Residue replacements in an antibody Fv directed at biotin attachment protein

The target was biotin attachment protein, or one domain of it, with the sequence: MSEIKIIMPKLGLTMTKGTITEWKKQEGKSVKKDEAIAVIESEKIVTDIVAPKDGILKKILHNVGDEVPIGETIAIIESEE

The starting heavy and light chains, each numbered sequentially, were: VH: QVQLQESGPGLVKPSETLSLTCTVSGFSVSSYIKHWVRQAPGKGLEWLGVIYIGGSTFYNTPFTSRLTISVDTSKNQFSLKLSSVTAADTAVYYCARVQKLAADHWGQGTLVTVSS VL: EIVLTQSPDFQSVTPKEKVTITCRASQSVKKYLHWYQQKPDQSPKLLIKHATELQSGIPSRFSGSGSGTDFTLTINSLEAEDAATYYCQQVLMKPATFGQGTKLEIK

Here is the predicted structure of the unmutated complex.
């Protein structure tokens, strides 16, 4: 069992934070590699956050509407890979 | 029940500031992303800007120097100010609540006429 | 800025018929496109979100399809109450622009 930290990504050169606009999965639910688990919005652009590996969405660390600094963990996936 | 209601003067003189308030109920103004949209008579919808839960804003390009969107959490309201108005700013103004990037609830709209 | 071009601008339609409205984006908006209905003297009403997801409370005769640049709103069996103007909106990039609108009238 390994934990994968899902971070707020940097989407542009001037970006300092992003807003969580949606969680597509609940805590405790399975996820597949490349499955969208959240939607985030920067100042100009929206993007999906995807699971990098199959696993379980173990923990959500930020709520919809939170503005989260780049690099901060927003979720934890537990993977057997 | 989720409700939004625009209020403010229906007539504004050219060069002055248009000021509107959206009073919300059934949700906290500080818990959702919010938009302002307008519609000139007989025309389509024009997106004006957004205010995020944390207070950050983004304004449509033509309005970046004239538009201010703000929140008053104590009154459960958010507002719009548009400075230096002209006849081109005559429109019905709508406030909206946003969920999953979509405006799922809208106010009734309020007509603002810019005229001498 | 992303420009959305709807087609047609206007359509006279017959009840019970299938109606198709298109929205074309000047660049890909992925699935981040919504459809709204606006009846005369009313505020817009959300119909479809994220190209295909029917909003709660909207009749199942409405559906959305497409991704990227080409999107379609379909009314499968038109009702008289569906006479309205329909707008697409993209939300991939700010400003979150609207299409110019498609007006449906009943024959």
């Amino acid at each position: 069992m390994s934990e994968i930290k899902i971070i707020m990504p940097k989407l542009g050169l001037t970006m300092t934070k992003g807003t969580i606009t949606e969680w597509k999965k609940q805590e405790g639910k399975s996820v597949k590699k490349d499955e969208a688990i959240a939607v985030i919005e920067s100042e100009k652009i929206v993007t999906d956050i995807v699971a990098p590996k199959d696993g379980i969405l173990k923990k959500i660390l930020h709520n919809v509407g939170d503005e989260v600094p780049i690099g901060e963990t927003i979720a934890i996936i537990e993977s057997e890979e | 029940q989720v409700q939004l209601q625009e209020s403010g003067p229906g007539l504004v003189k050219p060069s002055e500031t248009l000021s509107l308030t959206c009073t919300v109920s059934g949700f906290s103004v500080s818990s959702y992303i919010k938009h302002w949209v307008r519609q000139a008579p007989g025309k389509g919808l024009e997106w004006l800007g957004v205010i995020y839960i944390g207070g950050s804003t983004f304004y449509n390009t033509p309005f970046t120097s004239r538009l201010t969107i703000s929140v008053d959490t104590s009154k459960n309201q958010f507002s719009l100010k548009l400075s230096s108005v002209t006849a081109a700013d005559t429109a019905v103004y709508y406030c909206a609540r946003v969920q999953k990037l979509a405006a799922d609830h809208w106010g009734q709209g309020t007509l603002v006429t810019v005229s001498s | 800025e992303i420009v959305l071009t709807q087609s047609p601008d206007f359509q006279s339609v017959t009840p019970k018929e299938k109606v198709t409205i298109t929205c074309r984006a000047s660049q890909s908006v992925k699935k981040y496109l919504h459809w709204y209905q606006q009846k005369p003297d009313q505020s817009p009403k959300l119909l479809i979100k994220h190209a295909t997801e029917l909003q709660s409370g909207i009749p199942s005769r409405f559906s959305g399809s497409g991704s990227g640049t080409d999107f379609t709103l379909t009314i499968n069996s038109l009702e008289a109450e569906d006479a309205a103007t329909y707008y697409c909106q993209q939300v991939l990039m700010k400003p979150a622009t609207f299409g110019q609108g498609t007006k449906l009238e009943i024959k």

Every structure and every effect on binding described here was predicted by computation, and none was measured.

The first step put lysine in place of heavy Tyr52, a CDR-H2 residue that lay against target Thr19 and Glu41 and hydrogen-bonded to the latter. The variant came out ahead in the prediction and became the incumbent. The lysine formed a salt bridge with Glu41, which suggested that this carboxylate was better served by a positive charge than by a neutral ring.

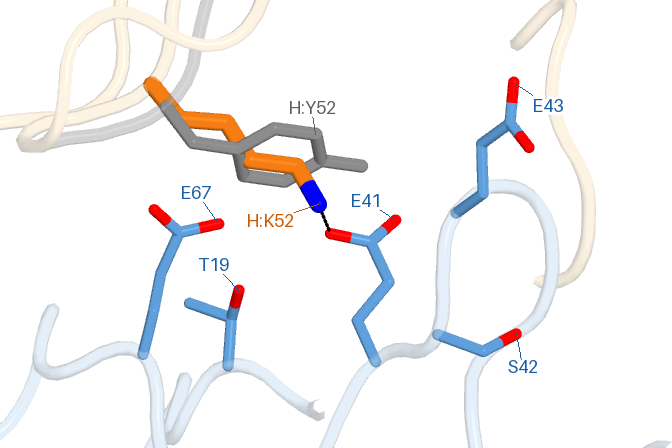
Lysine (orange) in place of heavy Tyr52 (gray), with target residues including Thr19 and Glu41 in blue. Each close-up shows one of several predicted models, with close polar atoms joined by dashes; the text follows the consensus of the predictions, so the two can differ.

Lysine was next tried in place of heavy Gly54, which only grazed target Glu67. This design scored above the incumbent and replaced it. The new side chain rested against Glu67, and heavy Phe58 gained contact with target Glu43. No salt bridge appeared, although added surface and a positive charge near acidic residues may both have helped.

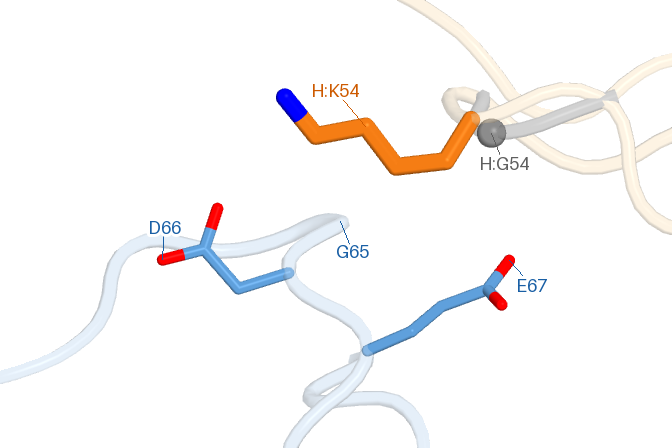
Lysine in place of heavy Gly54, with target Gly65, Asp66 and Glu67.

The third step combined arginine in place of heavy Lys100 with phenylalanine in place of light Tyr32. The CDR-H3 lysine had formed a salt bridge with target Glu22, while the CDR-L1 tyrosine had touched target Val39 and Val46 and hydrogen-bonded to Asp48. The pair was predicted to be neutral and was not kept. Arginine preserved the salt bridge and phenylalanine the valine contacts, so the lost hydrogen bond may have mattered little.

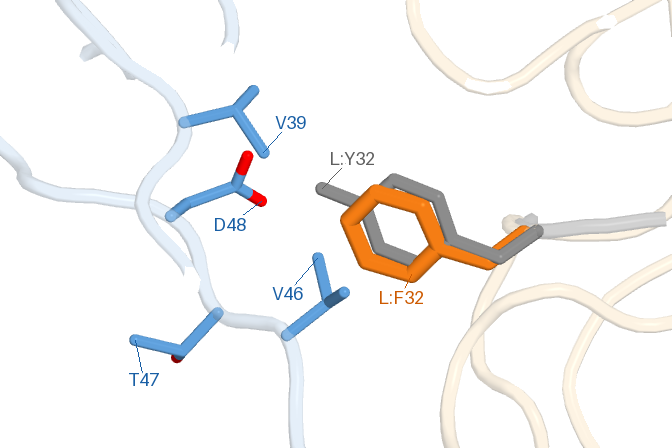
Phenylalanine in place of light Tyr32, with target Val39, Val46 and Asp48.

In CDR-L3, phenylalanine was introduced in place of light Leu92 and asparagine in place of light Ala96. The leucine had touched target Val46 and shared a backbone hydrogen bond with it; the alanine had no stable target contact. The variant outperformed the incumbent in silico, and both replacements were carried forward. Phenylalanine kept the leucine's interactions and also reached target Ile45, whereas asparagine found no partner on the target. Fuller hydrophobic coverage was a plausible cause, but the two effects were not separated.

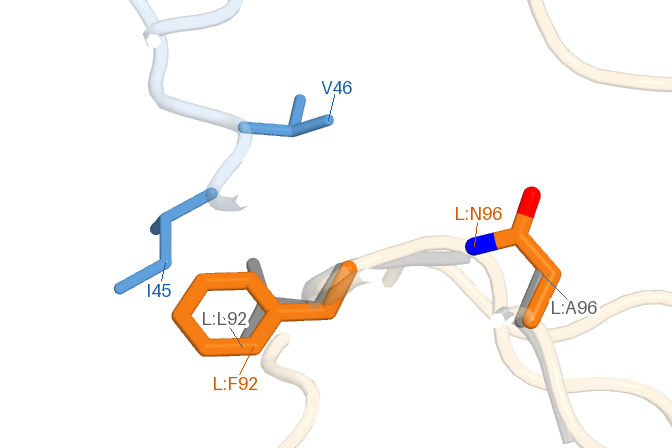
Phenylalanine in place of light Leu92 and asparagine in place of light Ala96, with target Ile45 and Val46.

Glycine was then put in place of both heavy Lys54, which lay against target Glu67, and heavy Lys100, the partner of target Glu22. The design came out behind in the prediction and was dropped. Neither glycine made substantial contact, and the hydrogen bonds from heavy Lys52 to target Thr19 and heavy Ser56 to target Glu67 also disappeared. Stripping two positive side chains from a site facing acidic residues probably accounted for the decline.

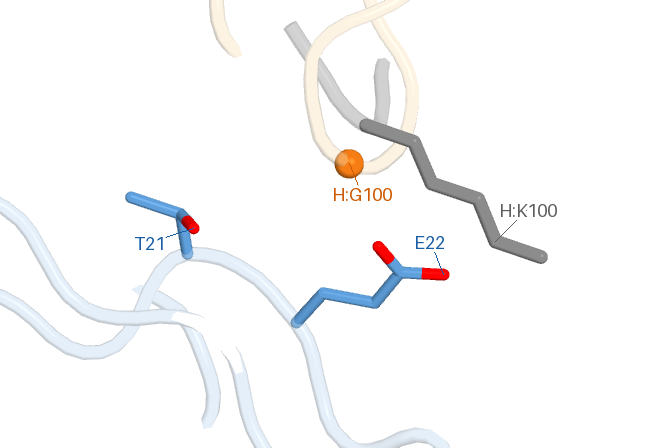
Glycine in place of heavy Lys100, with target Thr21 and Glu22.

The sixth step tested tyrosine in place of heavy Phe58, a CDR-H2 ring resting on target Lys44. It scored level with the incumbent, which was retained. Tyrosine made the same contact, and its hydroxyl apparently added nothing.

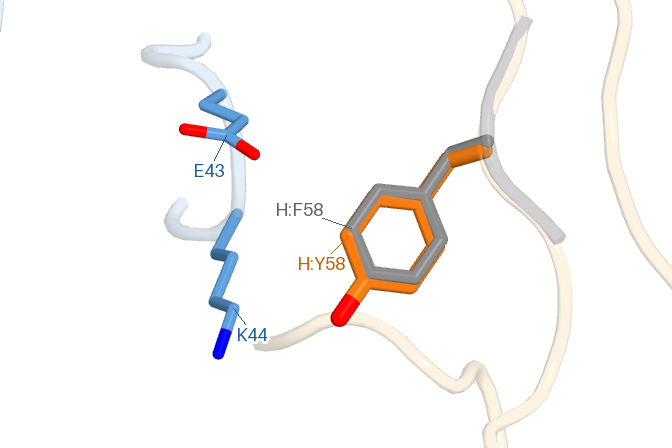
Tyrosine in place of heavy Phe58, with target Glu43 and Lys44.

Aspartate in place of heavy Phe58, the neighbor of target Lys44, was paired with phenylalanine in place of heavy Leu101, which sat in CDR-H3 against target Thr21 and Val46. The combination was predicted to be strongly deleterious and was discarded. No reliable arrangement of the complex emerged, so new contacts could not be assigned. Repulsion from nearby target glutamates and crowding by the larger ring were both possible explanations.

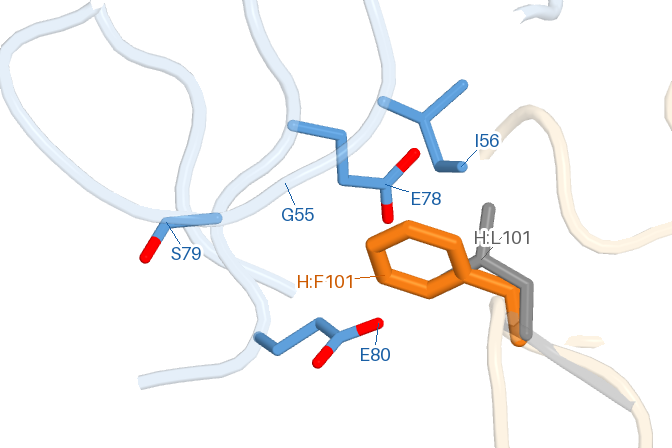
Phenylalanine in place of heavy Leu101, with the earlier binder superposed on the new pose and target Gly55, Ile56, Glu78, Ser79 and Glu80 drawn.

The next replacement was glutamine in place of light Lys94. This CDR-L3 lysine had made a salt bridge with target Glu41 and hydrogen bonds to the backbone of Glu43 and Lys44. The variant scored far below the incumbent and was set aside. Of those interactions, only the main-chain bond to Lys44 survived, and heavy Lys52 lost its bond to target Thr19. A neutral amide seemed unable to stand in for the charged amine beside this acidic loop.

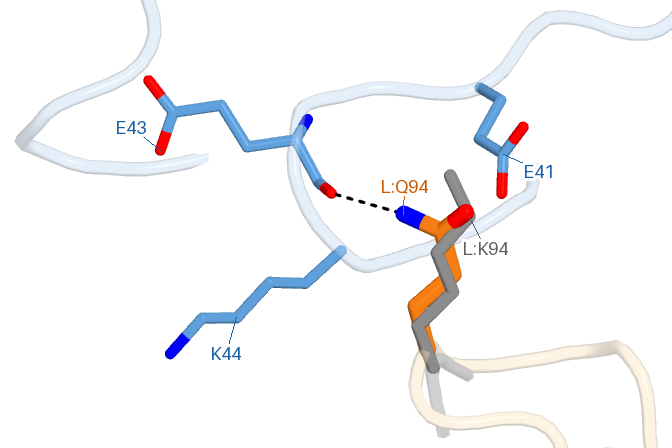
Glutamine in place of light Lys94, with target Glu41, Glu43 and Lys44.

Asparagine was tried in place of heavy Ser56, which hydrogen-bonded to target Glu67 from CDR-H2. It underperformed in silico, and serine stayed. The bond to Glu67 persisted, but that between heavy Lys52 and target Thr19 was lost. The larger side chain may have disturbed the loop, though its own contacts offered no explanation.

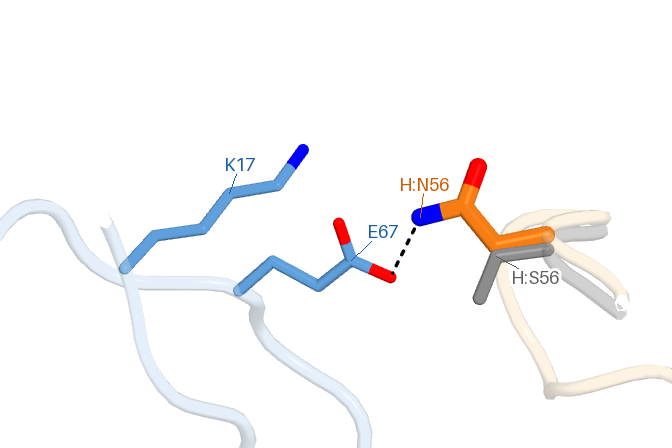
Asparagine in place of heavy Ser56, with target Lys17 and Glu67.

The tenth step put arginine in place of heavy Lys52, then bonded to target Thr19 and paired with Glu41. The prediction was essentially unchanged, so lysine remained. Arginine kept the salt bridge and exchanged the Thr19 bond for one to the backbone of target Glu43, while light Lys94 lost its own bond there. Positive charge appeared to matter more than the group that carried it.

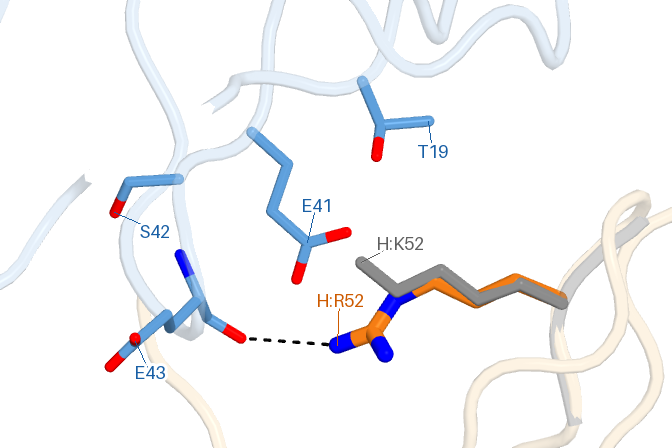
Arginine in place of heavy Lys52, with target Thr19, Glu41 and Glu43.

Tryptophan was then introduced in place of light Phe92, which covered target Ile45 and Val46 and bonded to the Val46 backbone. This design came out far behind in the prediction and was not adopted. Tryptophan made the same contacts, leaving the decline unexplained, although the indole may have been too bulky to sit comfortably.

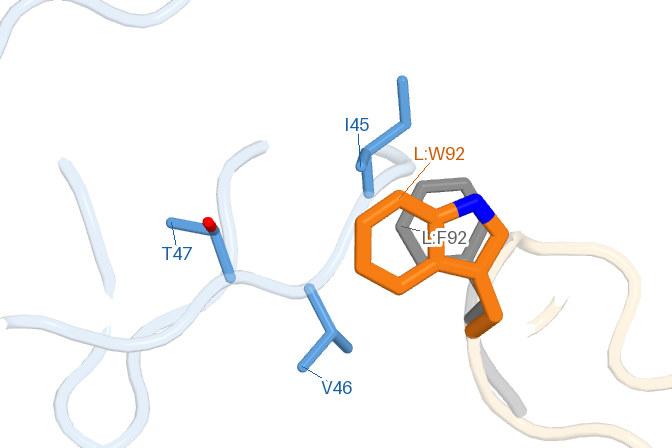
Tryptophan in place of light Phe92, with target Ile45, Val46 and Thr47.

Another step combined valine in place of heavy Phe58, which touched target Lys44, with glutamine in place of heavy Leu101, which touched target Thr21 and Val46. The pair underperformed by a wide margin in silico and was dropped. Valine met target Glu43 instead of Lys44, and glutamine hydrogen-bonded to Thr21 while staying against Val46. Light Phe92 lost contact with target Ile45, and light Lys94 its bond to target Glu43. Either the missing ring or a polar amide on a hydrophobic surface could have been responsible.

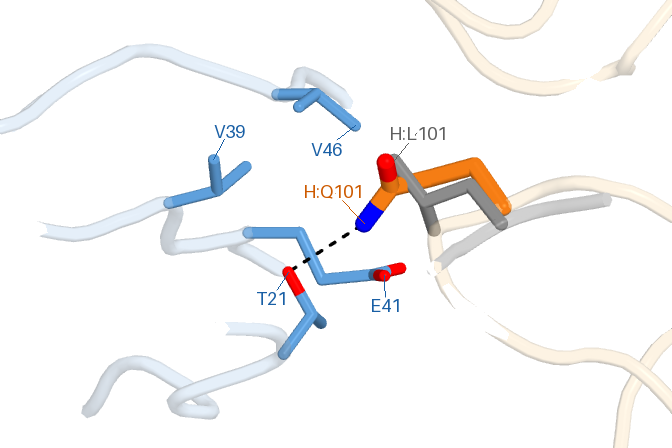
Glutamine in place of heavy Leu101, with target Thr21, Val39, Glu41 and Val46.

Tyrosine in place of heavy Leu101 was tested together with phenylalanine in place of light Met93. The leucine had rested on target Thr21 and Val46, and the methionine on target Ile45. Scoring far below the incumbent, the variant was rejected. Its placement on the target was too uncertain to interpret, though one or both rings may have exceeded the available space.

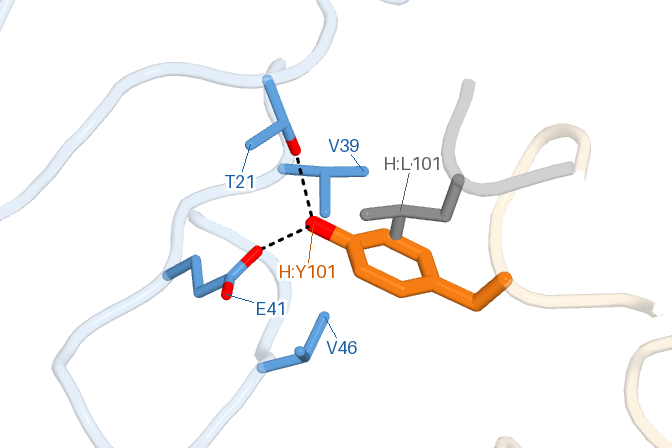
Tyrosine in place of heavy Leu101, with target Thr21, Val39, Glu41 and Val46.

The fourteenth step put alanine in place of heavy Lys100, which paired with target Glu22, and leucine in place of light Phe92, which covered target Ile45 and Val46. Together they were predicted to be strongly deleterious, and the incumbent stood. Alanine only brushed target Thr21 and Glu22, while leucine held Val46 but not Ile45. The lost salt bridge and the reduced hydrophobic contact may each have contributed.

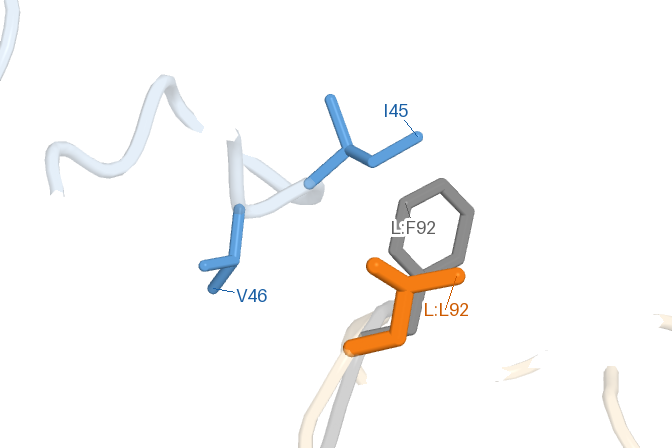
Leucine in place of light Phe92, with target Ile45 and Val46.

Valine alone was then tried in place of heavy Leu101, the residue against target Thr21 and Val46. It came out far behind in the prediction, and leucine was kept. Valine scarcely reached Thr21 and no longer met Val46, and heavy Lys52 lost its bond to target Thr19. Hydrophobic character thus appeared insufficient without the reach and shape of leucine.

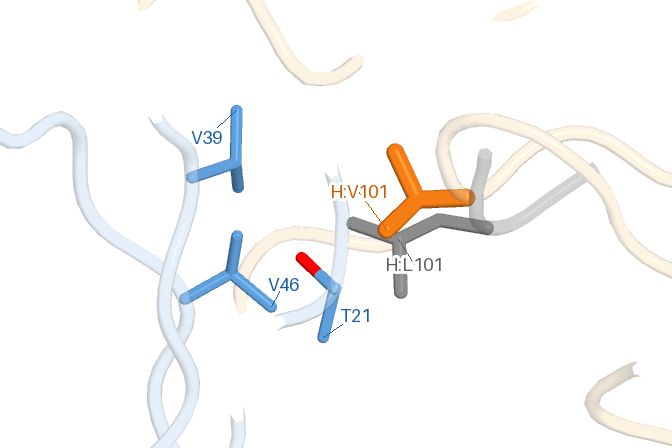
Valine in place of heavy Leu101, with target Thr21, Val39 and Val46.

In CDR-H1, asparagine was put in place of heavy Ile33, which had no persistent contact with the target. The replacement was predicted to be beneficial and entered the incumbent. Asparagine likewise made no lasting contact, but heavy Lys54 gained a salt bridge with target Asp66. The effect was presumably indirect, perhaps through the positioning of CDR-H2.

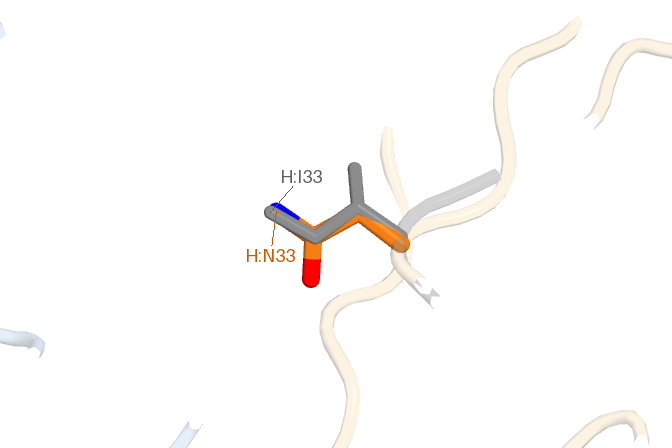
Asparagine in place of heavy Ile33, with no target residue near enough to be drawn.

Leucine was next introduced in place of both light Val91, which grazed target Val46, and light Phe92, which lay on target Ile45 and bonded to the Val46 backbone. The design scored below the incumbent and was not retained. Light Leu91 gained no contact, light Leu92 kept the backbone bond but rested on Val46 instead of Ile45, and light Tyr32 lost target Val39. Poorer coverage of this hydrophobic patch probably outweighed a new contact between heavy Lys54 and target Asp66.

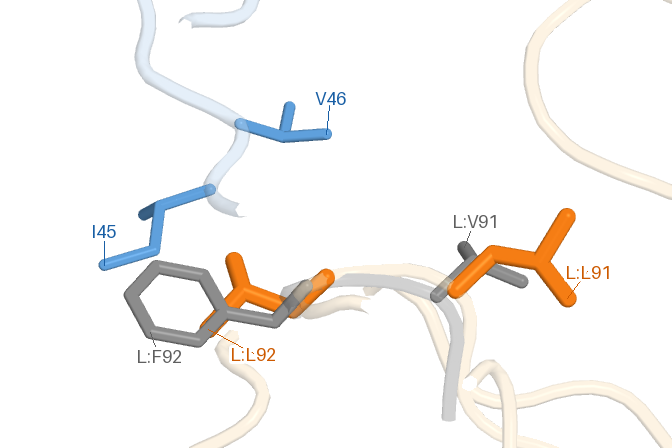
Leucine in place of light Val91 and light Phe92, with target Ile45 and Val46.

The best design overall carried heavy Asn33, Lys52 and Lys54 with light Phe92 and Asn96. It came out far ahead of the starting Fv in the prediction, and its interface was modelled with confidence.

Its sequence was: VH: QVQLQESGPGLVKPSETLSLTCTVSGFSVSSYNKHWVRQAPGKGLEWLGVIKIKGSTFYNTPFTSRLTISVDTSKNQFSLKLSSVTAADTAVYYCARVQKLAADHWGQGTLVTVSS VL: EIVLTQSPDFQSVTPKEKVTITCRASQSVKKYLHWYQQKPDQSPKLLIKHATELQSGIPSRFSGSGSGTDFTLTINSLEAEDAATYYCQQVFMKPNTFGQGTKLEIK

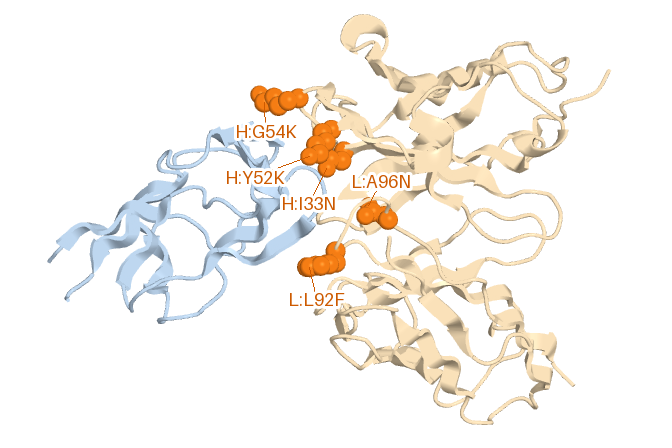
The final complex, with the target in pale blue, the binder in pale orange and the side chains that differ from the start as orange spheres.

The predictions favored positive side chains opposite the target's acidic residues: heavy Lys52 and light Lys94 at Glu41, heavy Lys54 at Asp66, and heavy Lys100 at Glu22. Arginine appeared acceptable at heavy positions 52 and 100. Over target Val39, Ile45 and Val46, they favored closely fitted hydrophobic residues, namely leucine at heavy 101 and probably phenylalanine at light 92, supported by light Met93 and an aromatic ring at light 32. Serine at heavy 56, phenylalanine or tyrosine at heavy 58, and asparagine at heavy 33 completed the preferred pattern. The predictions argued against glutamine at light 94, tryptophan at light 92, asparagine at heavy 56 and shortening heavy Leu101. On the weaker evidence of paired replacements, they also disfavored removing the charge at heavy 100 or the ring at heavy 58, and placing an aromatic or polar side chain at heavy 101.